# Shaping a nanobody against a carboxypeptidase regulatory-like domain

A binder that covers the face of a β-sheet must bury exposed hydrocarbon while compensating the polar groups it strips of water. The target here, a carboxypeptidase regulatory-like domain-containing protein from Sphaerotilaceae, poses this problem at a site where leucine, valine and tryptophan lie among serines, an asparagine and several carboxylates. All binding effects described here, like the structures themselves, are computed by a structure prediction model and not measured at the bench.

The target sequence, possibly one domain of the protein: MELQLLRADGSPAADALVSLSDAPVPMPDLAAVADAAGRVSLELPPLPGRFVFNVWLDGRSHELPCHLATPVDRLVLRLPG

The starting nanobody: QVKLQESGGGLVQPGESLTLSCAVSVRLSSITVNGWYRQAPGKQREMVASILSTGRTSYLDSVKGRFTVSRDNTKNTVKLQMNSLKPEDTAIYYCNALRTYRGNLVDYWGQGTQVTVSS

Numbering runs sequentially along each chain, without an antibody scheme. Initially, binder Val33 in the CDR1 loop, Met47 in the framework, and Leu98 and Leu105 in CDR3 gather around target Trp56. Binder Thr32 touches target Leu17, and Arg56 in CDR2 forms a salt bridge with target Asp15. Each step makes one swap in the template, the best design so far.

## 1. Thr100 to Val

Swapping Thr100 to Val in CDR3 is predicted to be beneficial and enters the template. Threonine only grazes target Leu17, Ser19 and Ala31, whereas valine settles against Ser19 and Ala31, and the binder's Gly103 backbone gains a hydrogen bond to target Asp29. A methyl is probably easier to bury here than a hydroxyl.

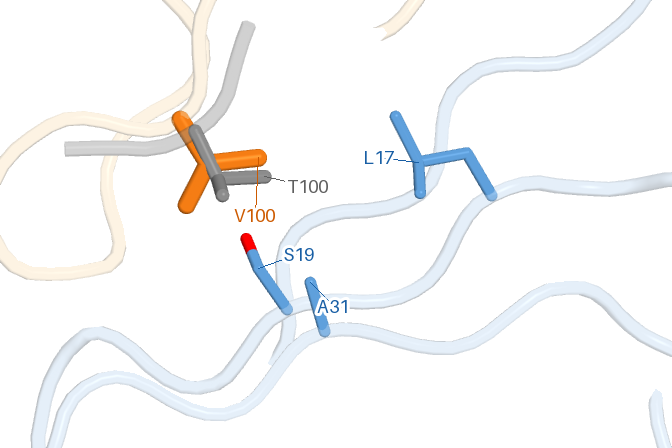
Thr100 to Val, with the old side chain gray, the new one orange, and target Leu17, Ser19 and Ala31 blue. Throughout, dashed lines are the polar contacts of just the one model drawn; a bond that most other predictions lack is treated as absent in the text.

## 2. Gly103 to His

Gly103 to His, also in CDR3, comes out behind in the prediction. The glycine backbone hydrogen-bonds to target Ser19, Asp29 and Asn54. Histidine reaches target Ser21 and Pro28 and bonds to Asp29 and the Met27 backbone, but this apparently does not repay losing the Ser19 and Asn54 bonds.

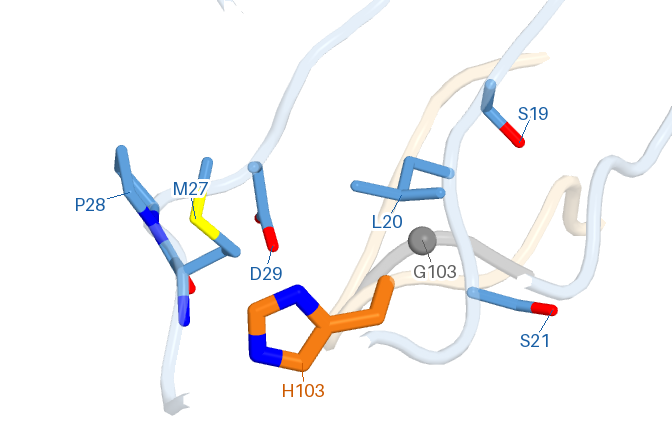
Gly103 to His beside target Ser21, Met27, Pro28 and Asp29.

## 3. Gly103 to Ser

For Gly103 to Ser, the predicted effect is negative. The variant cannot be placed reliably, so the fate of the backbone bonds to target Ser19, Asp29 and Asn54 is unknown.

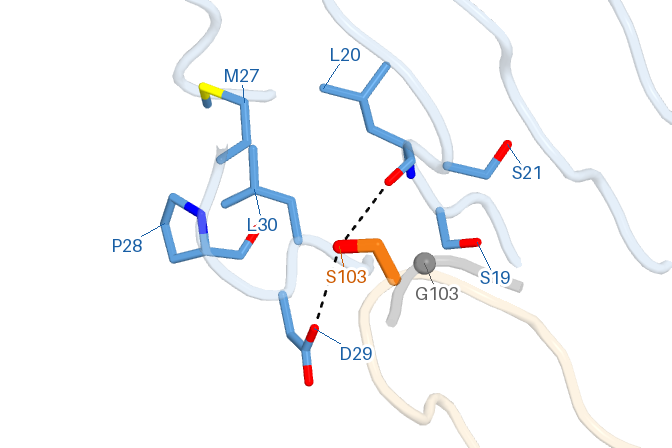
Gly103 to Ser near target Ser19, Ser21 and Asp29.

## 4. Leu105 to Arg

Leu105 to Arg is predicted to be strongly deleterious. Leucine lies against target Asn54, Val55 and Trp56, and no trustworthy pose emerges for arginine. The cost of burying a charge on this largely nonpolar patch is a plausible cause.

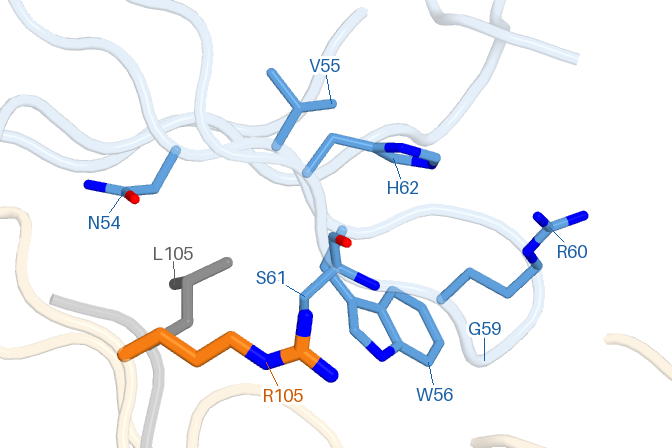
Leu105 to Arg, laid onto the earlier design's pose, with target Asn54, Val55 and Trp56.

## 5. Leu105 to Phe

Leu105 to Phe scores above the template and is carried forward. The ring retains leucine's contacts and extends to target Leu17, Ser19 and Ala31, suggesting that a broad nonpolar face suits these strands. Meanwhile, binder Val100 shifts from target Ser19 to Asp29, and binder Thr32 draws back from target Leu17.

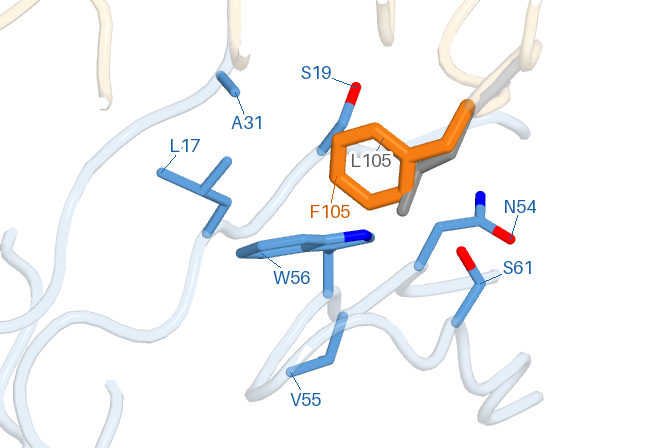
Leu105 to Phe among target Leu17, Ser19, Ala31 and Trp56.

## 6. Phe105 to Thr

Phe105 to Thr is expected to hurt considerably. Its pose is too uncertain to interpret, but a short, polar side chain probably cannot span the surface from target Leu17 to Trp56 as the ring does.

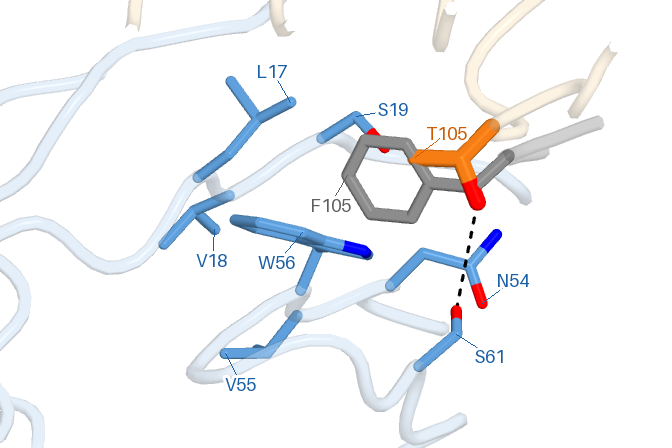
Phe105 to Thr with target Leu17, Asn54 and Trp56.

## 7. Gly103 to Arg

Gly103 to Arg falls far behind in the prediction. Arginine keeps the backbone bonds to target Ser19 and Asn54, touches Leu20 and Ser21, and trades the backbone bond to Asp29 for a salt bridge. However, binder Val100 loses target Asp29 and binder Phe105 loses target Ala31, so accommodating arginine may unsettle the loop.

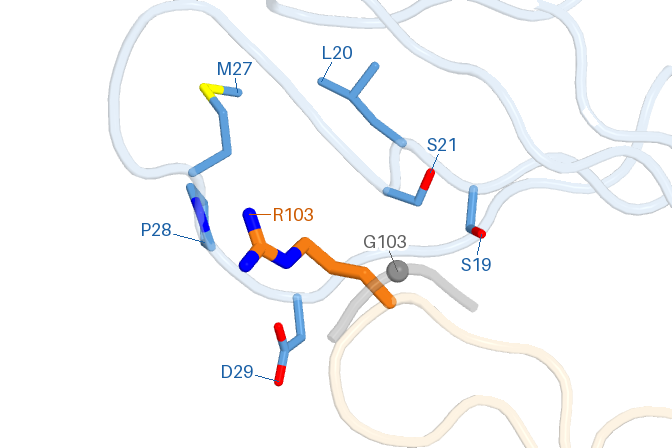
Gly103 to Arg beside target Leu20, Ser21 and Asp29.

## 8. Val33 to Ile

In CDR1, Val33 to Ile has a large negative predicted effect. The side chain leaves target Trp56 for Leu17, and binder Met47 parts from target Trp56, Asp58 and Gly59. The extra carbon seems to disturb the cluster around the tryptophan, outweighing new contacts by binder Thr32 and Val100.

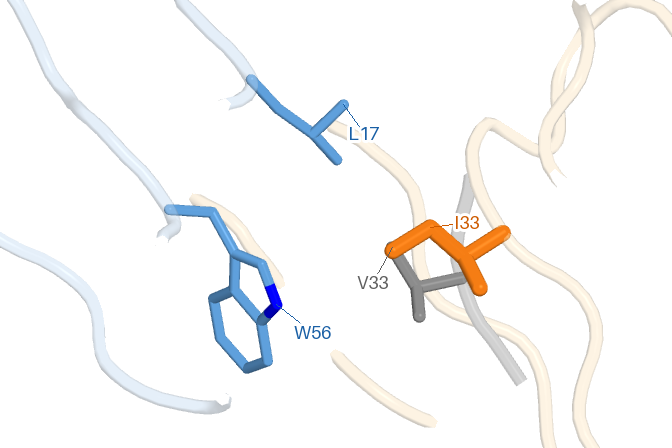
Binder Val33 to Ile with target Leu17 and Trp56.

## 9. Thr32 to His

Thr32 to His in CDR1 is expected to help and joins the template. Threonine only skims target Leu17 and Ala31, while the imidazole rests on Leu17. In CDR2, Leu52 now meets target Asp15 and Thr54 meets target Val33. Binder Val100 returns from target Asp29 to Ser19, and binder Phe105 loses target Ala31. The gain may reflect this wider resettling as well as the ring's reach.

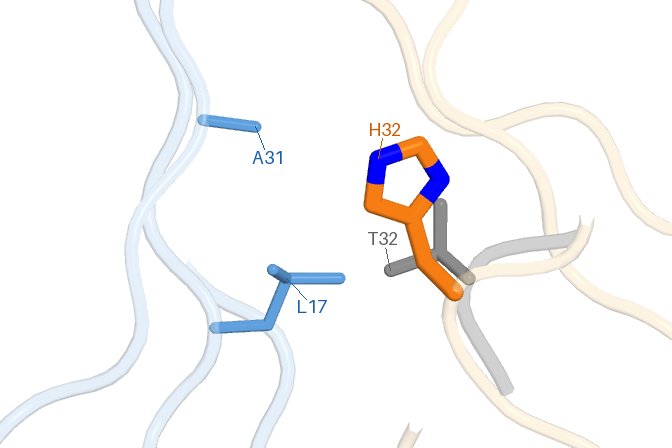
Thr32 to His next to target Leu17 and Ala31.

## 10. Gly103 to Ala

Gly103 to Ala scores below the template. Alanine touches target Ser21 and keeps the backbone bond to Asp29, but those to Ser19 and Asn54 disappear. Even a methyl appears to hinder the loop's close approach.

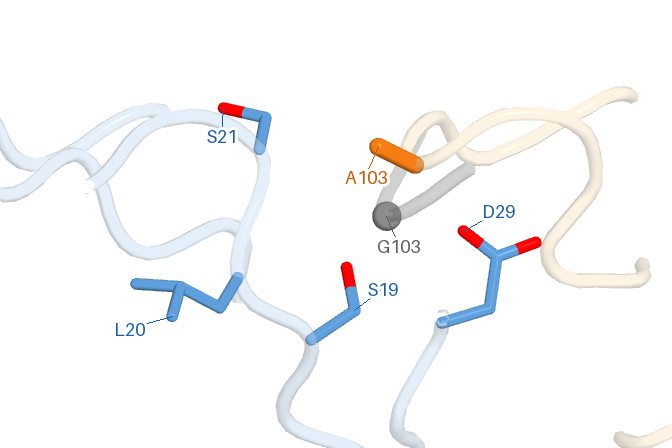
Gly103 to Ala near target Ser19, Ser21 and Asp29.

## 11. Phe105 to Tyr

Phe105 to Tyr is predicted to be highly deleterious. Tyrosine preserves the ring's contacts, adds target Ser61, and hydrogen-bonds to the backbone of target Leu17, Asn54 and Trp56. These contacts do not explain the loss, though stripping water from the hydroxyl may cost more than its bonds return.

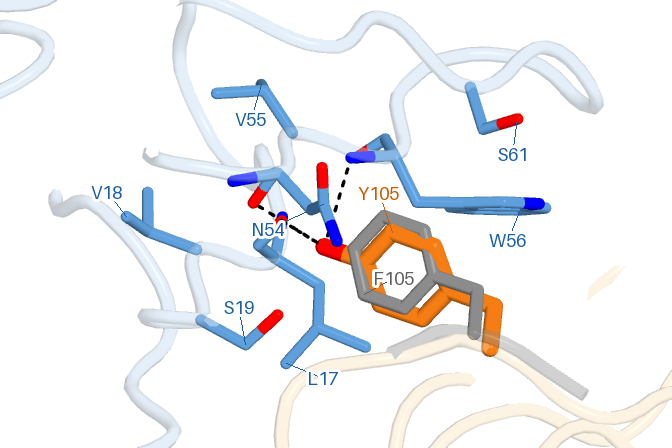
Phe105 to Tyr among target Leu17, Asn54, Trp56 and Ser61.

## 12. Gly103 to Ser

On a template now carrying His32 and Phe105, Gly103 to Ser again comes out behind in the prediction. Serine bonds to target Asp29 through both backbone and side chain but, like alanine, forfeits the bonds to Ser19 and Asn54.

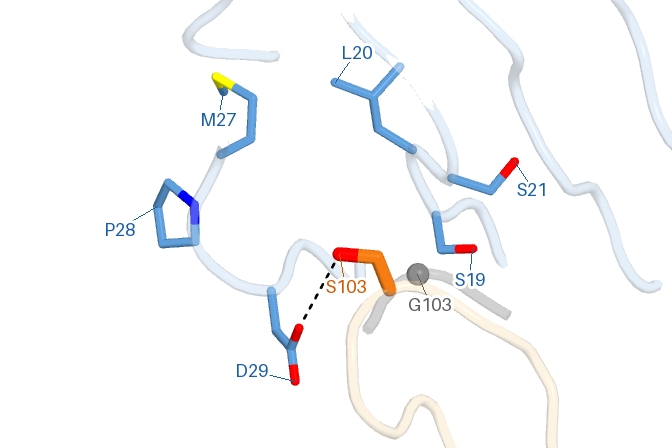
Gly103 to Ser with target Ser19, Met27 and Asp29.

## 13. Val100 to Met

The predicted effect of Val100 to Met is strongly negative. Methionine adds target Asp29 and Leu30 to valine's contacts, yet binder Arg102 loses its backbone bond to Asp29 and the CDR2 contacts rearrange. The longer chain may crowd that bond out.

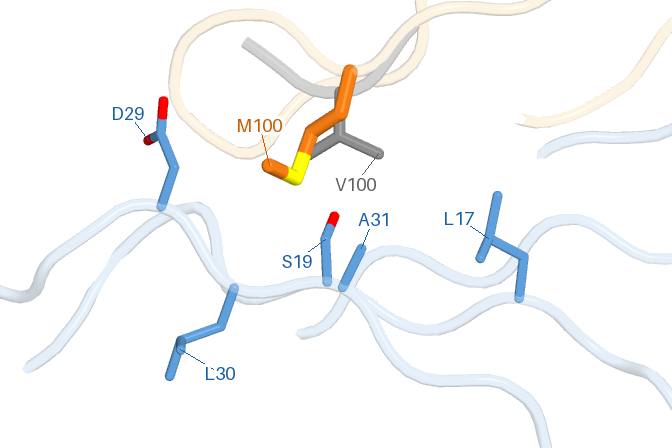
Val100 to Met beside target Ser19, Asp29, Leu30 and Ala31.

## 14. Val100 to Phe

Val100 to Phe scores far below the template. No dependable pose results, but the outcome fits the inference that valine's space against target Ser19 and Ala31 admits little extra bulk.

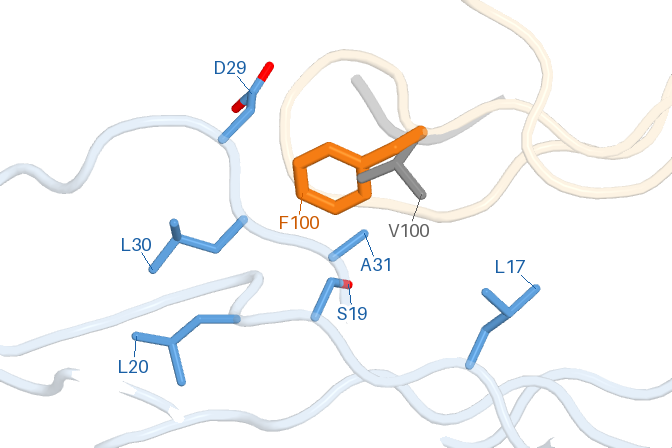
Val100 to Phe near target Ser19, Asp29 and Ala31.

## 15. Ser58 to Asp

Ser58 to Asp in CDR2 is expected to hurt badly. The binder's serine makes only glancing contact with target Asp58, and the swap brings a second carboxylate close to that residue. Repulsion between the negative charges is the likely penalty.

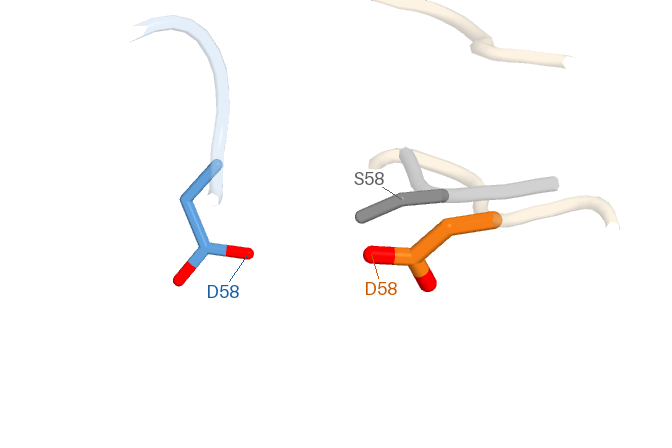
Binder Ser58 to Asp with target Asp58.

## 16. Phe105 to Leu

Phe105 to Leu is predicted to be roughly neutral, and the template keeps phenylalanine. Leucine holds target Asn54, Val55 and Trp56 but gives up Leu17. The ring's advantage in step 5 may depend on context, since it covers less of the target once binder His32 is present.

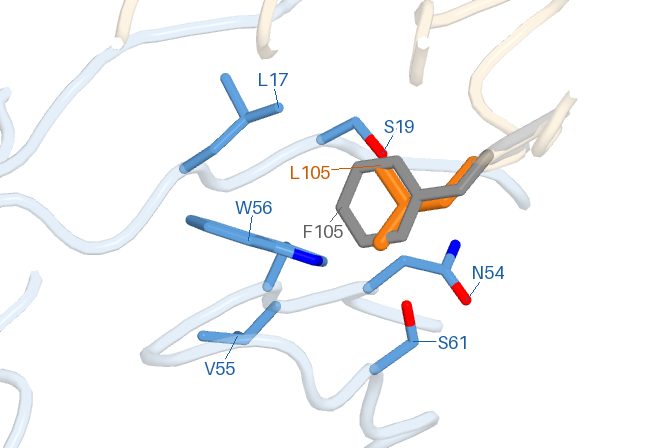
Phe105 to Leu among target Leu17, Asn54, Val55 and Trp56.

## 17. Gly103 to Tyr

Gly103 to Tyr comes out far behind in the prediction. Tyrosine engages target Asp29 and the Met27 backbone, while the bonds to Ser19 and Asn54 vanish. The bulky ring probably holds the loop away from the strands.

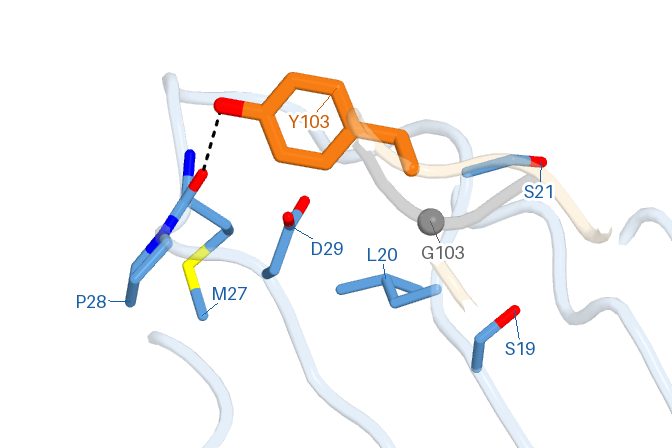
Gly103 to Tyr beside target Ser19, Met27 and Asp29.

## 18. Asn104 to Arg

Asn104 to Arg in CDR3 is predicted to be beneficial and is kept. Asparagine scarcely reaches target Ser19, Ser21 and Asn54, whereas arginine lies along Ser21 and forms a salt bridge with Glu63. Charge pairing plausibly drives the gain, although other contacts also shift, with binder Val33 and Leu52 both meeting target Leu17.

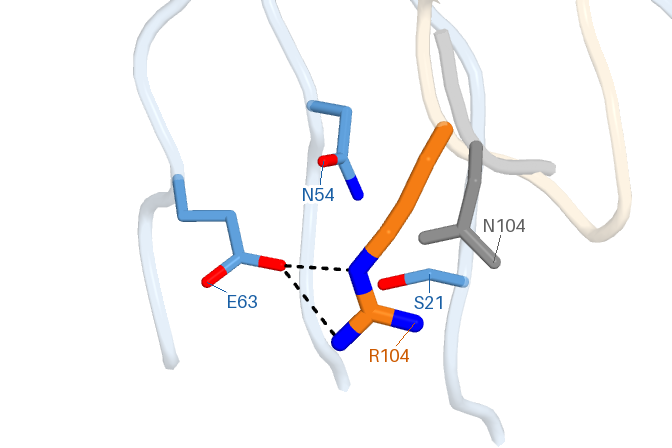
Asn104 to Arg with target Ser21, Asn54 and Glu63.

## The resulting design

The best design combines Thr32 to His, Thr100 to Val, Asn104 to Arg and Leu105 to Phe. It scores far above the starting nanobody, and its interface is modelled with confidence.

Its sequence: QVKLQESGGGLVQPGESLTLSCAVSVRLSSIHVNGWYRQAPGKQREMVASILSTGRTSYLDSVKGRFTVSRDNTKNTVKLQMNSLKPEDTAIYYCNALRVYRGRFVDYWGQGTQVTVSS

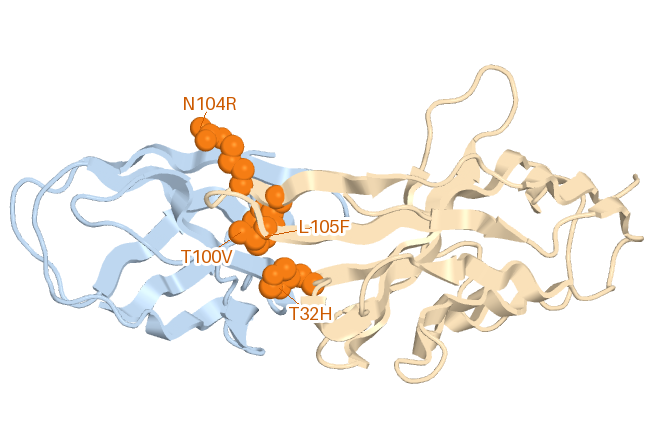
The whole complex, with the target pale blue, the binder pale orange, and side chains that differ from the start as orange spheres.

## What this target asks of a binder

The predictions favor a CDR3 that lies close to the target, with backbone hydrogen bonds from binder Arg102 to target Asp29 and from binder Gly103 to target Ser19, Asp29 and Asn54. Every replacement tried for that glycine scores lower, perhaps because the loop needs its smallness or flexibility. Binder position 100 prefers compact, nonpolar valine. Position 105 calls for a sizeable hydrophobe, phenylalanine or in some contexts leucine, against target Asn54, Val55 and Trp56.

Around this core, the predictions favor keeping binder Val33, Met47 and Leu98 against target Trp56, and a histidine at binder position 32 against target Leu17. Positive charge suits positions where it reaches a carboxylate without upsetting the loop, as binder Arg56 does with target Asp15 and binder Arg104 with target Glu63.

The features to avoid in the binder are extra bulk at 33, 100 and 103, polar or charged groups at 105, and negative charge at 58. Several variants add contacts yet fall behind in the prediction, so each new interaction must be weighed against what it displaces or buries.